Shaping a nanobody around a loop leucine of a Nocardia toxin

A leucine in a surface loop, flanked by a histidine and a second leucine, marked this site on a Nocardia type II toxin-antitoxin system toxin of the PemK/MazF family. A nearby helix completed the site. All structures and outcomes here came from a structure prediction model, and real binding may differ.

The target sequence was: MKRGEVWTCAPMRPSGEPMPGRRPVIVVSDTSVIDSPYRWLHVVPLHDSDPGHLLATKTAHGWANALEIHPVYRPWLTEAVGALTEHEAESLDARLRATVGL

The starting nanobody was: QVQLQESGGGLVQAGGSLRLSCAASGSIFGIIAEGWYRQAPGKEREFVAAIFGGVITDYADSVKGRFTISRDNAKNTVYLQMNSLKPEDTAVYYCAVITVLRLGKDYWGQGTQVTVSS

A model of the two together, with the target as the first chain:
């Protein structure tokens, strides 16, 4: 797993029962956090429709909205789907920086 | 409310250049992104260029290397320099701004027509 990879996120209850909200997400945690045993990662969900504002960007995997930075439980990331291109990652990074004031 | 005033559109021959301007006024504190979209007849609105924090830029693949977005902080004005124009660039160009007071929804200008003749 690397920053900028697209994974299926499949939320589960503590019982192991599936929860609603299965969808592709972009992993945006720093590589050092991804490579650690830490149980939580930050992701940006992908959407089928354009959110229609400057903090959203289109990818081959759907629309990423940089306002939606979500913590997820690492085991919910069940399957690698793909990765952002270099340009797509730069476009998302610019928006993430703007969103959090970096 | 933020008010956006666009200017600089017009008719130009292919290979030519135009510079669009977008002056922002009103409640302009907390602007975090400024940019341009375009819409050709019968097509969906598409992203063209954005500037974040007045420094970091992003471009659609179709315009990268030909268009340059910039900002004049003193005038609260964003520019889109359009070089090497193609007939495919013909569209209404819209200025857009997002502020911290209305995250998730841009303010939009009325649009300016750009027509590139072959």
């Amino acid at each position: 797993m690397k920053r900028g990879e697209v994974w299926t996120c499949a939320p589960m209850r503590p019982s192991g029962e599936p929860m609603p909200g299965r969808r592709p997400v972009i992993v945006v945690s720093d590589t050092s956090v991804i490579d650690s045993p830490y149980r939580w990662l930050h992701v940006v969900p992908l959407h089928d429709s354009d959110p229609g504002h400057l903090l959203a960007t289109k990818t081959a995997h759907g629309w990423a909205n940089a306002l939606e930075i979500h913590p997820v439980y690492r085991p919910w990331l069940t399957e690698a789907v793909g990765a952002l291109t270099e340009h797509e990652a730069e476009s998302l990074d610019a928006r993430l920086r703007a969103t959090v004031g970096l | 409310q933020v008010q956006l005033q666009e200017s600089g559109g017009g008719l130009v021959q292919a290979g030519g250049s135009l510079r669009l301007s977008c002056a922002a006024s009103g409640s302009i504190f907390g602007i975090i992104a400024e940019g341009w979209y375009r819409q050709a007849p019968g097509k969906e609105r598409e992203f063209v260029a954005a500037i974040f924090g007045g420094v970091i830029t992003d471009y659609a693949d179709s315009v990268k290397g030909r268009f340059t977005i910039s900002r004049d902080n003193a005038k609260n004005t964003v520019y889109l320099q359009m070089n090497s124009l193609k007939p495919e660039d013909t569209a209404v160009y819209y200025c857009a701004v997002i502020t911290v007071l209305r995250l998730g929804k841009d303010y939009w200008g009325q649009g300016t027509q750009v027509t590139v003749s072959s």

Residues were numbered sequentially along each chain, not by an antibody scheme. That leucine, the target's Leu54, lay against the binder's Ala33, Tyr37, Ala96 and Asp106, while the binder's CDR2 met the helix around the target's Ser91 to Ala98. Each candidate was built on the running best and compared with it.

The first candidate put leucine in place of the binder's Ala33 (CDR1) and tryptophan in place of its Ala96 (CDR3). Both alanines had rested against the target's Leu54. It ranked far worse, and the model could not place it reliably. The larger side chains probably took up room that Leu54 needed.

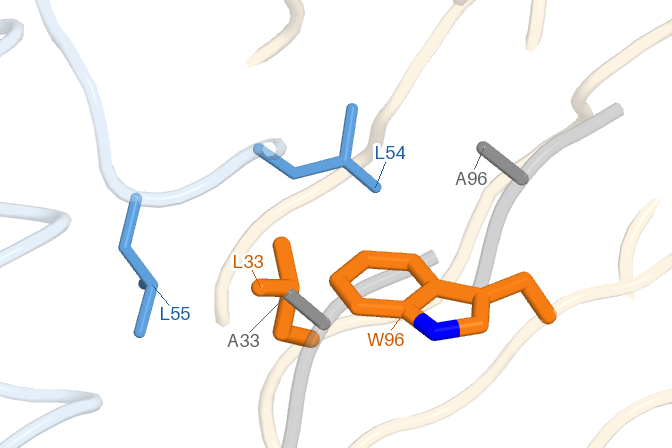
Leu33 and Trp96 are shown near the target's Leu54 and Leu55, with old side chains gray, new ones orange and target residues blue. Throughout, dashed lines are the polar contacts of just the one model drawn; a bond that most other predictions lack is treated as absent in the text.

The second candidate had leucine in place of Ile98 and glutamate in place of Asp106, both in CDR3. Ile98 had touched the target's His53 and Leu55, while Asp106 had touched His53 and Leu54 and hydrogen-bonded to the Leu54 backbone. It underperformed in silico. Leu98 reached only Leu55, and Glu106 kept the hydrogen bond but no longer lay against Leu54, nor did the binder's Ala96. Looser packing around the loop may have outweighed a new salt bridge from the binder's Arg45 to the target's Asp50.

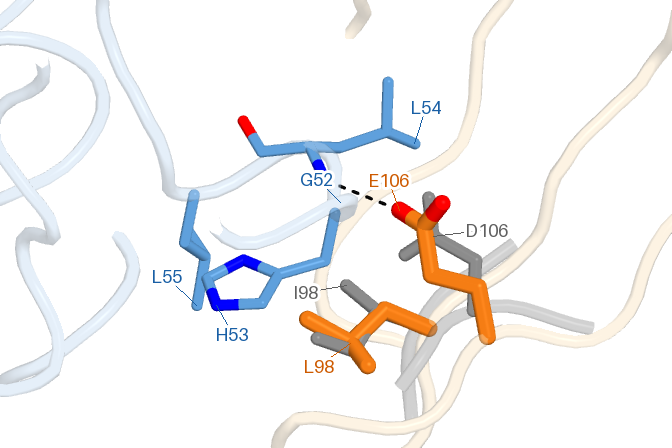
Glu106 and Leu98 appear beside the target's Gly52 to Leu55.

The third candidate paired asparagine in place of the binder's Gly53 (CDR2), which had made no lasting contact, with leucine in place of Ile98, which had met the target's His53 and Leu55. It came out ahead in the prediction and became the running best. Asn53 hydrogen-bonded to the backbone of the target's Ala98, and Leu98 kept both contacts. The binder's Phe52, Ile56 and Asp61 gained contact with the target's Leu54, Arg97 and His87 respectively, although Tyr37 lost its hydrogen bonds to the loop. Leu98 had now appeared in both a gain and a loss, so its partner change seemed to matter.

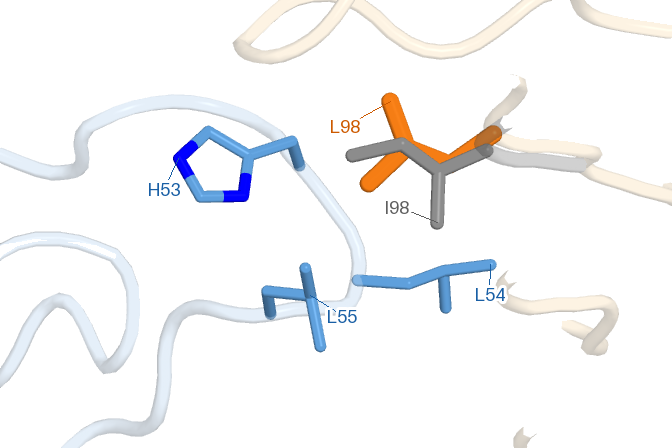
Leucine in place of Ile98 is drawn with the target's His53, Leu54 and Leu55.

Next came aspartate in place of the binder's Gly35 (CDR1) and serine in place of its Asp58 (CDR2). Gly35 had grazed the target's Leu54, and Asp58 had hydrogen-bonded to Ser91 and formed a salt bridge with Arg95. The pair was predicted to be strongly deleterious, leaving no dependable binding mode. A charge beside a leucine and the loss of a salt bridge were both plausible causes.

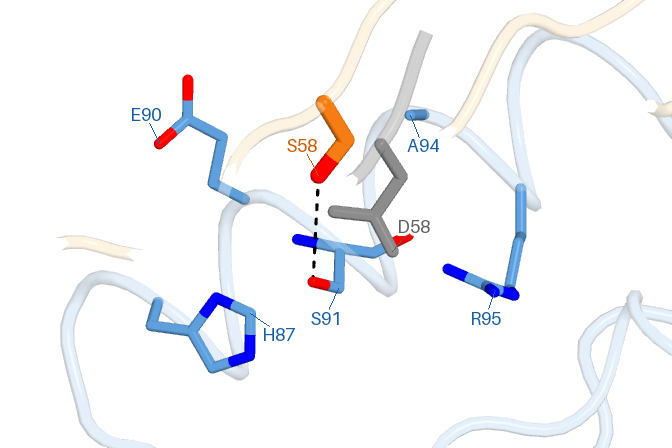
Serine in place of Asp58 is shown with the target's His87, Ser91 and Arg95.

The fifth candidate used isoleucine in place of the binder's Ala33, a neighbor of the target's Leu54, and glutamate in place of Asp58, the partner of the target's Ser91 and Arg95. It fell far behind in the prediction, with an uncertain placement. Glutamate preserved the charge, so crowding or excess length seemed the likelier problem.

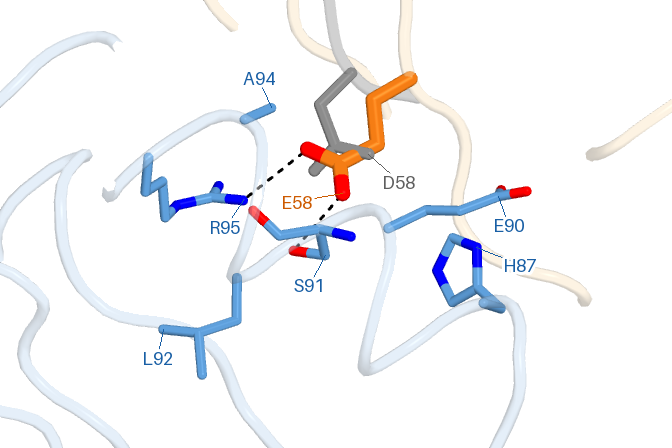
Glutamate in place of Asp58 appears with the target's Glu90, Ser91 and Arg95.

The sixth candidate carried glutamine in place of Gly104 and asparagine in place of Asp106, both in CDR3. Gly104 had brushed the target's Pro51, His53 and Leu67, and Asp106 had lain against His53 and Leu54 and bonded to the Leu54 backbone. It outperformed the running best in silico and replaced it. Gln104 packed against His53 and Leu67, while Asn106 kept the His53 contact and the hydrogen bond but not the packing on Leu54. Added surface may have helped, as may a neutral amide, which is cheaper to bury than a carboxylate.

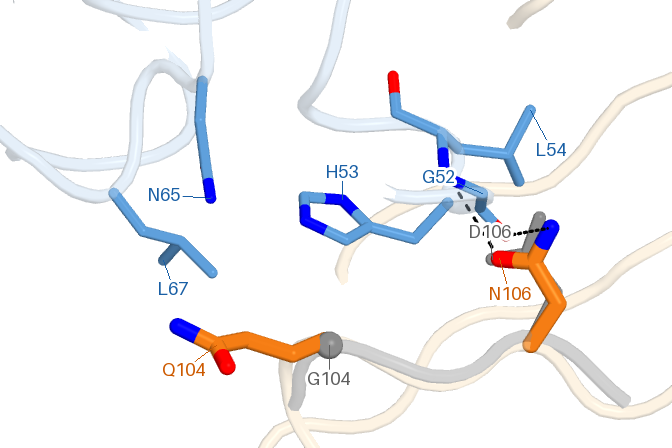
Asn106 and Gln104 are drawn with the target's His53, Leu54 and Leu67.

The seventh candidate had threonine in place of the binder's Ile56 (CDR2), which had covered the target's Ala94 and Arg97, and aspartate in place of its Val97 (CDR3), which had only skimmed Leu54. It ranked much worse. Thr56 reached only Ala94, and Asp97 remained at the fringe of Leu54. Reduced cover of the helix, or a charge disturbing the base of CDR3, could have been responsible.

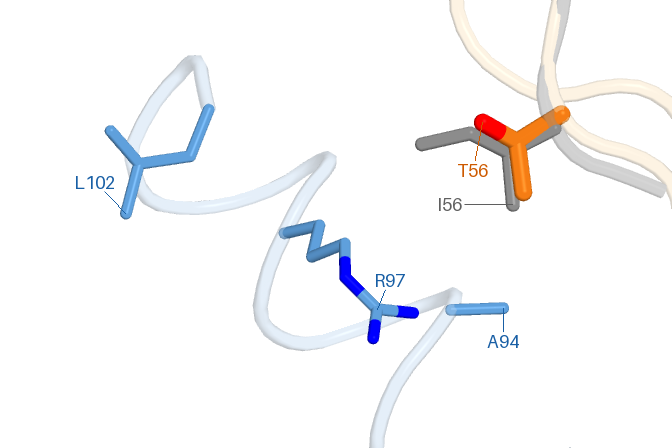
Threonine in place of Ile56 is shown with the target's Ala94 and Arg97.

The eighth candidate made a single change, phenylalanine in place of the binder's Ile32 (CDR1), which had touched the target's Ala98. This was predicted to be beneficial and was carried forward. The ring reached both Leu55 and Ala98, apparently bridging nonpolar patches on the loop and the helix. The binder's Ile56 also gained the target's Ala98 and its Leu98 gained Leu54, while Phe52 let go of Ala94.

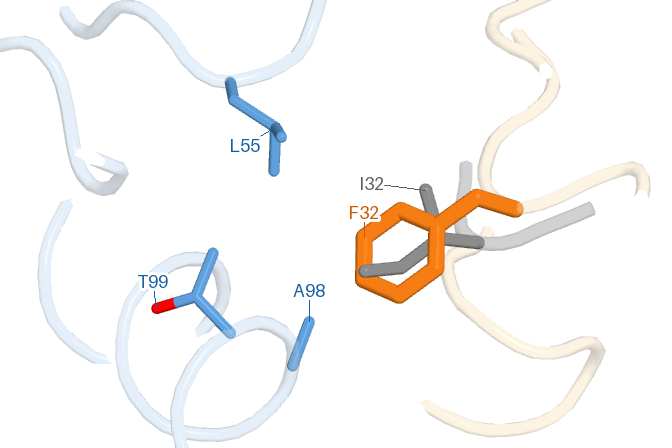
Phenylalanine in place of Ile32 appears with the target's Leu55, Ala98 and Thr99.

The ninth candidate restored glycine in place of the binder's Gln104, then touching the target's Leu67, and aspartate in place of Asn106, which met His53 and the Leu54 backbone. The reversal ranked worse. Gly104 made only glancing contacts, and although Asp106 regained packing on Leu54, the binder's Phe47 and Leu98 lost theirs. The amide pair thus seemed to remain useful alongside Phe32.

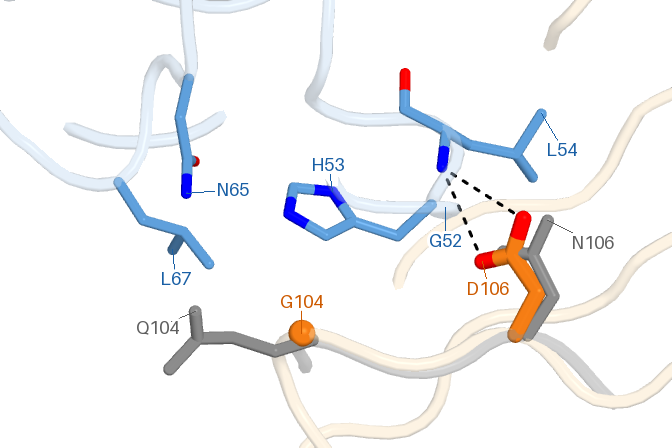
Asp106 and Gly104 are shown with the target's His53, Leu54 and Leu67.

The tenth candidate put glycine in place of Ala96 and tyrosine in place of Leu103, CDR3 residues that had rested on the target's Leu54 and Leu67 respectively. It underperformed badly in silico. Gly96 scarcely reached Leu54, and Tyr103 kept Leu67, but the binder's Phe47 lost Leu54 and Gln104 lost Leu67. Removing the methyl group may have left a gap, or the ring may have displaced its neighbor.

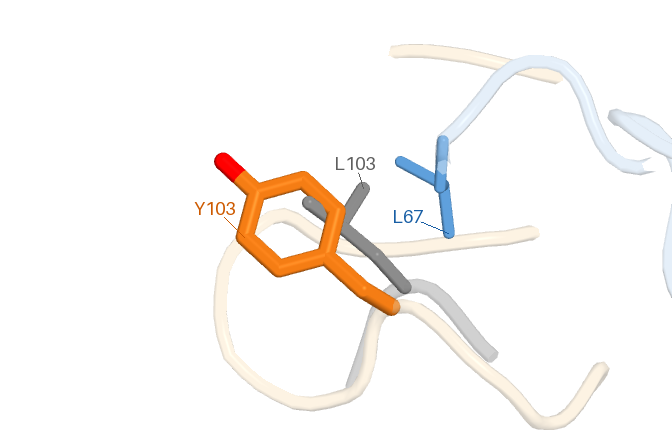
Tyrosine in place of Leu103 is drawn with the target's Leu67.

The eleventh candidate changed CDR2, with valine in place of Ile56 and glutamate in place of Asp58. Ile56 had spanned the target's Ala94, Arg97 and Ala98, and Asp58 had held Ser91 and Arg95. The prediction put it far behind. Val56 only grazed Ala94. Glu58 kept the salt bridge and touched Ser91 and Ala94, but the hydrogen bond to Ser91 vanished, as did one between the binder's Asp61 and the target's His87. Side-chain length appeared to matter along this helix even when the chemistry was conserved.

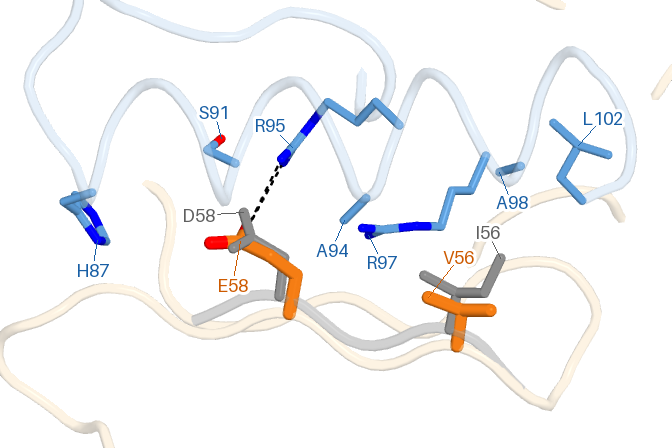
Glu58 and Val56 appear with the target's Ser91, Ala94, Arg95 and Arg97.

The twelfth candidate placed threonine at both the binder's Ala33, which had touched the target's Leu54, and Asp58, which had bonded to Ser91 and Arg95. It ranked far worse, and the model settled on no convincing complex. Threonine was probably too bulky at 33, and it could form no salt bridge at 58.

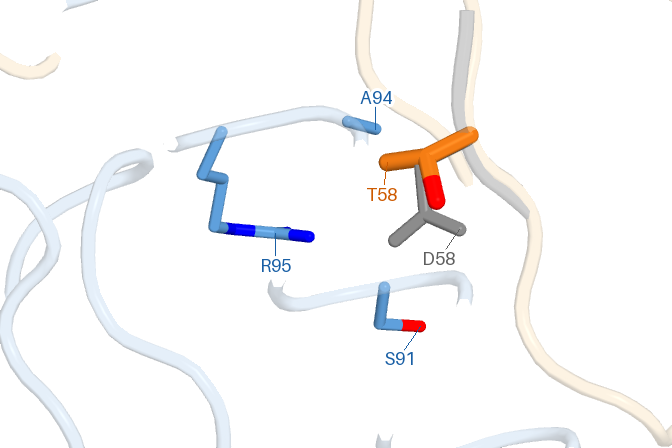
Threonine in place of Asp58 is shown with the target's Ser91, Ala94 and Arg95, the variant laid onto the earlier design's pose.

The thirteenth candidate had only proline in place of the binder's Val97, a marginal neighbor of the target's Leu54. The change was predicted to be highly deleterious. Pro97 stayed marginal and Asn106 gained a backbone hydrogen bond to the target's Gly52, but the binder's Ala33, Gln104 and Asn106 lost their packing on Leu54, Leu67 and His53 respectively. Together with the aspartate result, this suggested that valine supported the shape of CDR3.

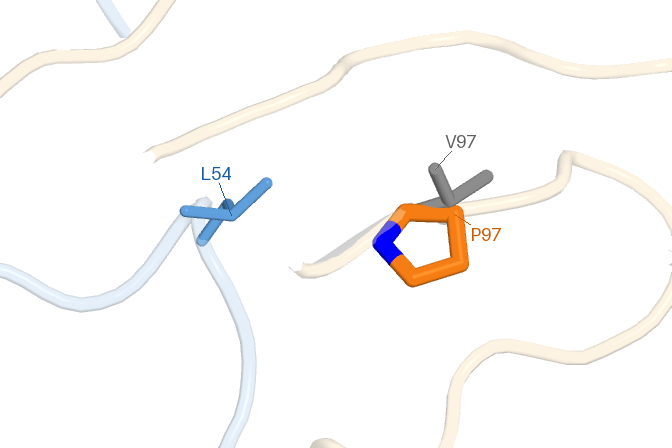
Proline in place of Val97 is drawn with the target's Leu54.

The fourteenth candidate introduced tyrosine in place of the binder's Gly35, at the edge of the target's Leu54, and phenylalanine in place of its Leu98, which had lain across His53, Leu54 and Leu55. It came out far behind in the prediction, without a trustworthy pose. Either ring might have overfilled the space around the loop.

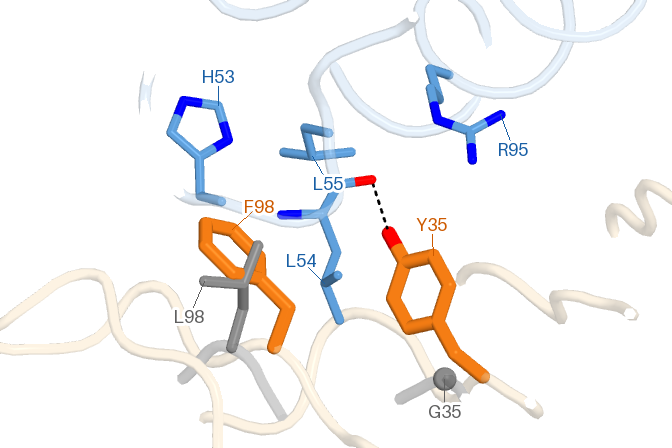
Phe98 and Tyr35 are shown with the target's His53, Leu54, Leu55 and Arg95.

The fifteenth candidate combined tyrosine in place of the binder's Ala33, against the target's Leu54, with histidine in place of its Leu98, against His53 to Leu55. This pair ranked much worse and could not be positioned with confidence. Crowding at 33 was again plausible, and histidine offered a more polar surface to the target's leucines.

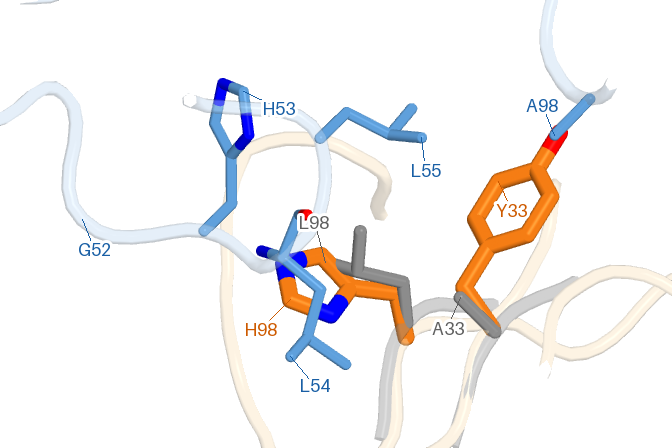
His98 and Tyr33 appear with the target's Gly52 to Leu55 and Ala98.

The sixteenth candidate had arginine in place of Leu101, a CDR3 residue with no regular contact, and glycine in place of the binder's Gln104, which had touched the target's Leu67. The pair was predicted to be neutral, and the running best was kept. Arg101 also stayed clear of the target, and Gly104 lightly met His53 and Leu67. Unless the arginine masked a loss, this hinted that Asn106 was the more valuable of the two amides.

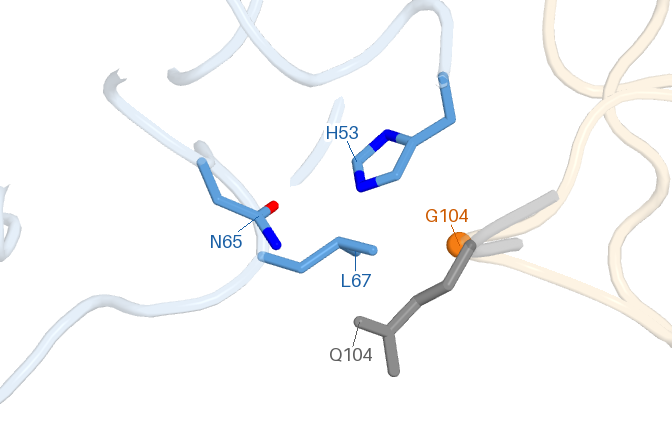
Glycine in place of Gln104 is drawn with the target's His53, Asn65 and Leu67.

The seventeenth candidate used alanine in place of the binder's Gly35, which had skimmed the target's Leu54, and isoleucine in place of Leu103, which had rested on Leu67. It underperformed by a wide margin in silico. Ala35 packed against Leu54 and Ile103 reached both Leu55 and Leu67, yet the binder's Phe47, Asp61 and Gln104 lost interactions with Leu54, His87 and Leu67 respectively. Even a methyl group or a shifted branch may have nudged the nanobody out of position.

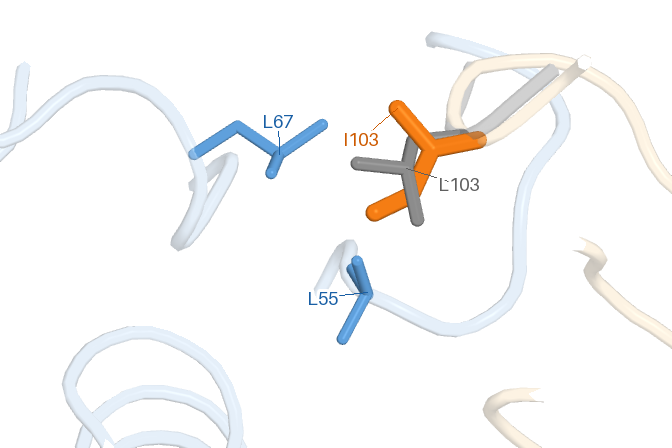
Isoleucine in place of Leu103 is shown with the target's Leu55 and Leu67.

The overall best was the eighth candidate, carrying Phe32, Asn53, Leu98, Gln104 and Asn106. It ranked far better than the start and had a confidently predicted interface, although the Asn53 hydrogen bond was no longer among its contacts.

Its sequence was: QVQLQESGGGLVQAGGSLRLSCAASGSIFGIFAEGWYRQAPGKEREFVAAIFNGVITDYADSVKGRFTISRDNAKNTVYLQMNSLKPEDTAVYYCAVLTVLRLQKNYWGQGTQVTVSS

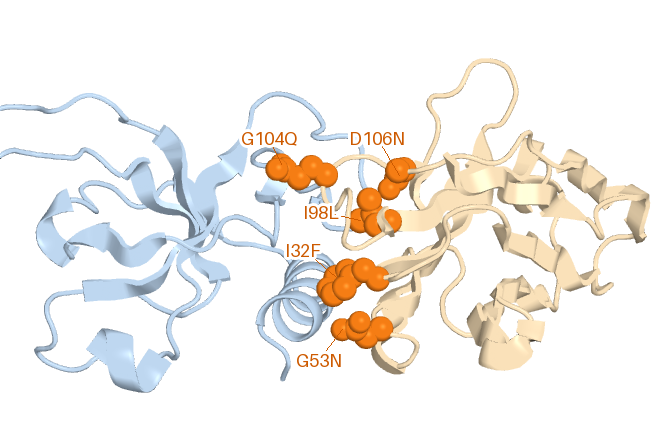
The whole final complex is shown with the target pale blue, the binder pale orange and the side chains that differ from the start as orange spheres.

The predictions favored a close, nonpolar pocket for the target's Leu54, with the binder's small Ala33, Gly35 and Ala96 among its larger Tyr37, Phe47, Phe52 and Leu98. They favored an aromatic ring at binder position 32 to span the target's Leu55 and Ala98, leucine at 103 against Leu67, and asparagine at 106 to bond with the loop backbone. Along the helix, they favored isoleucine at binder position 56 and aspartate at 58, which engaged the target's Ser91 and Arg95. The framework's Asp61 and Lys64 also met the target's His87 and Glu90, while binder positions 101 and 104 looked more tolerant.

The changes to avoid, by these predictions, were added bulk at binder positions 33 and 35, resizing at 96, shortening at 56, rings at 98 and replacement of Asp58, Val97 or Leu103. Of these, only proline at 97 was tested alone, so the other cautions rested on paired changes.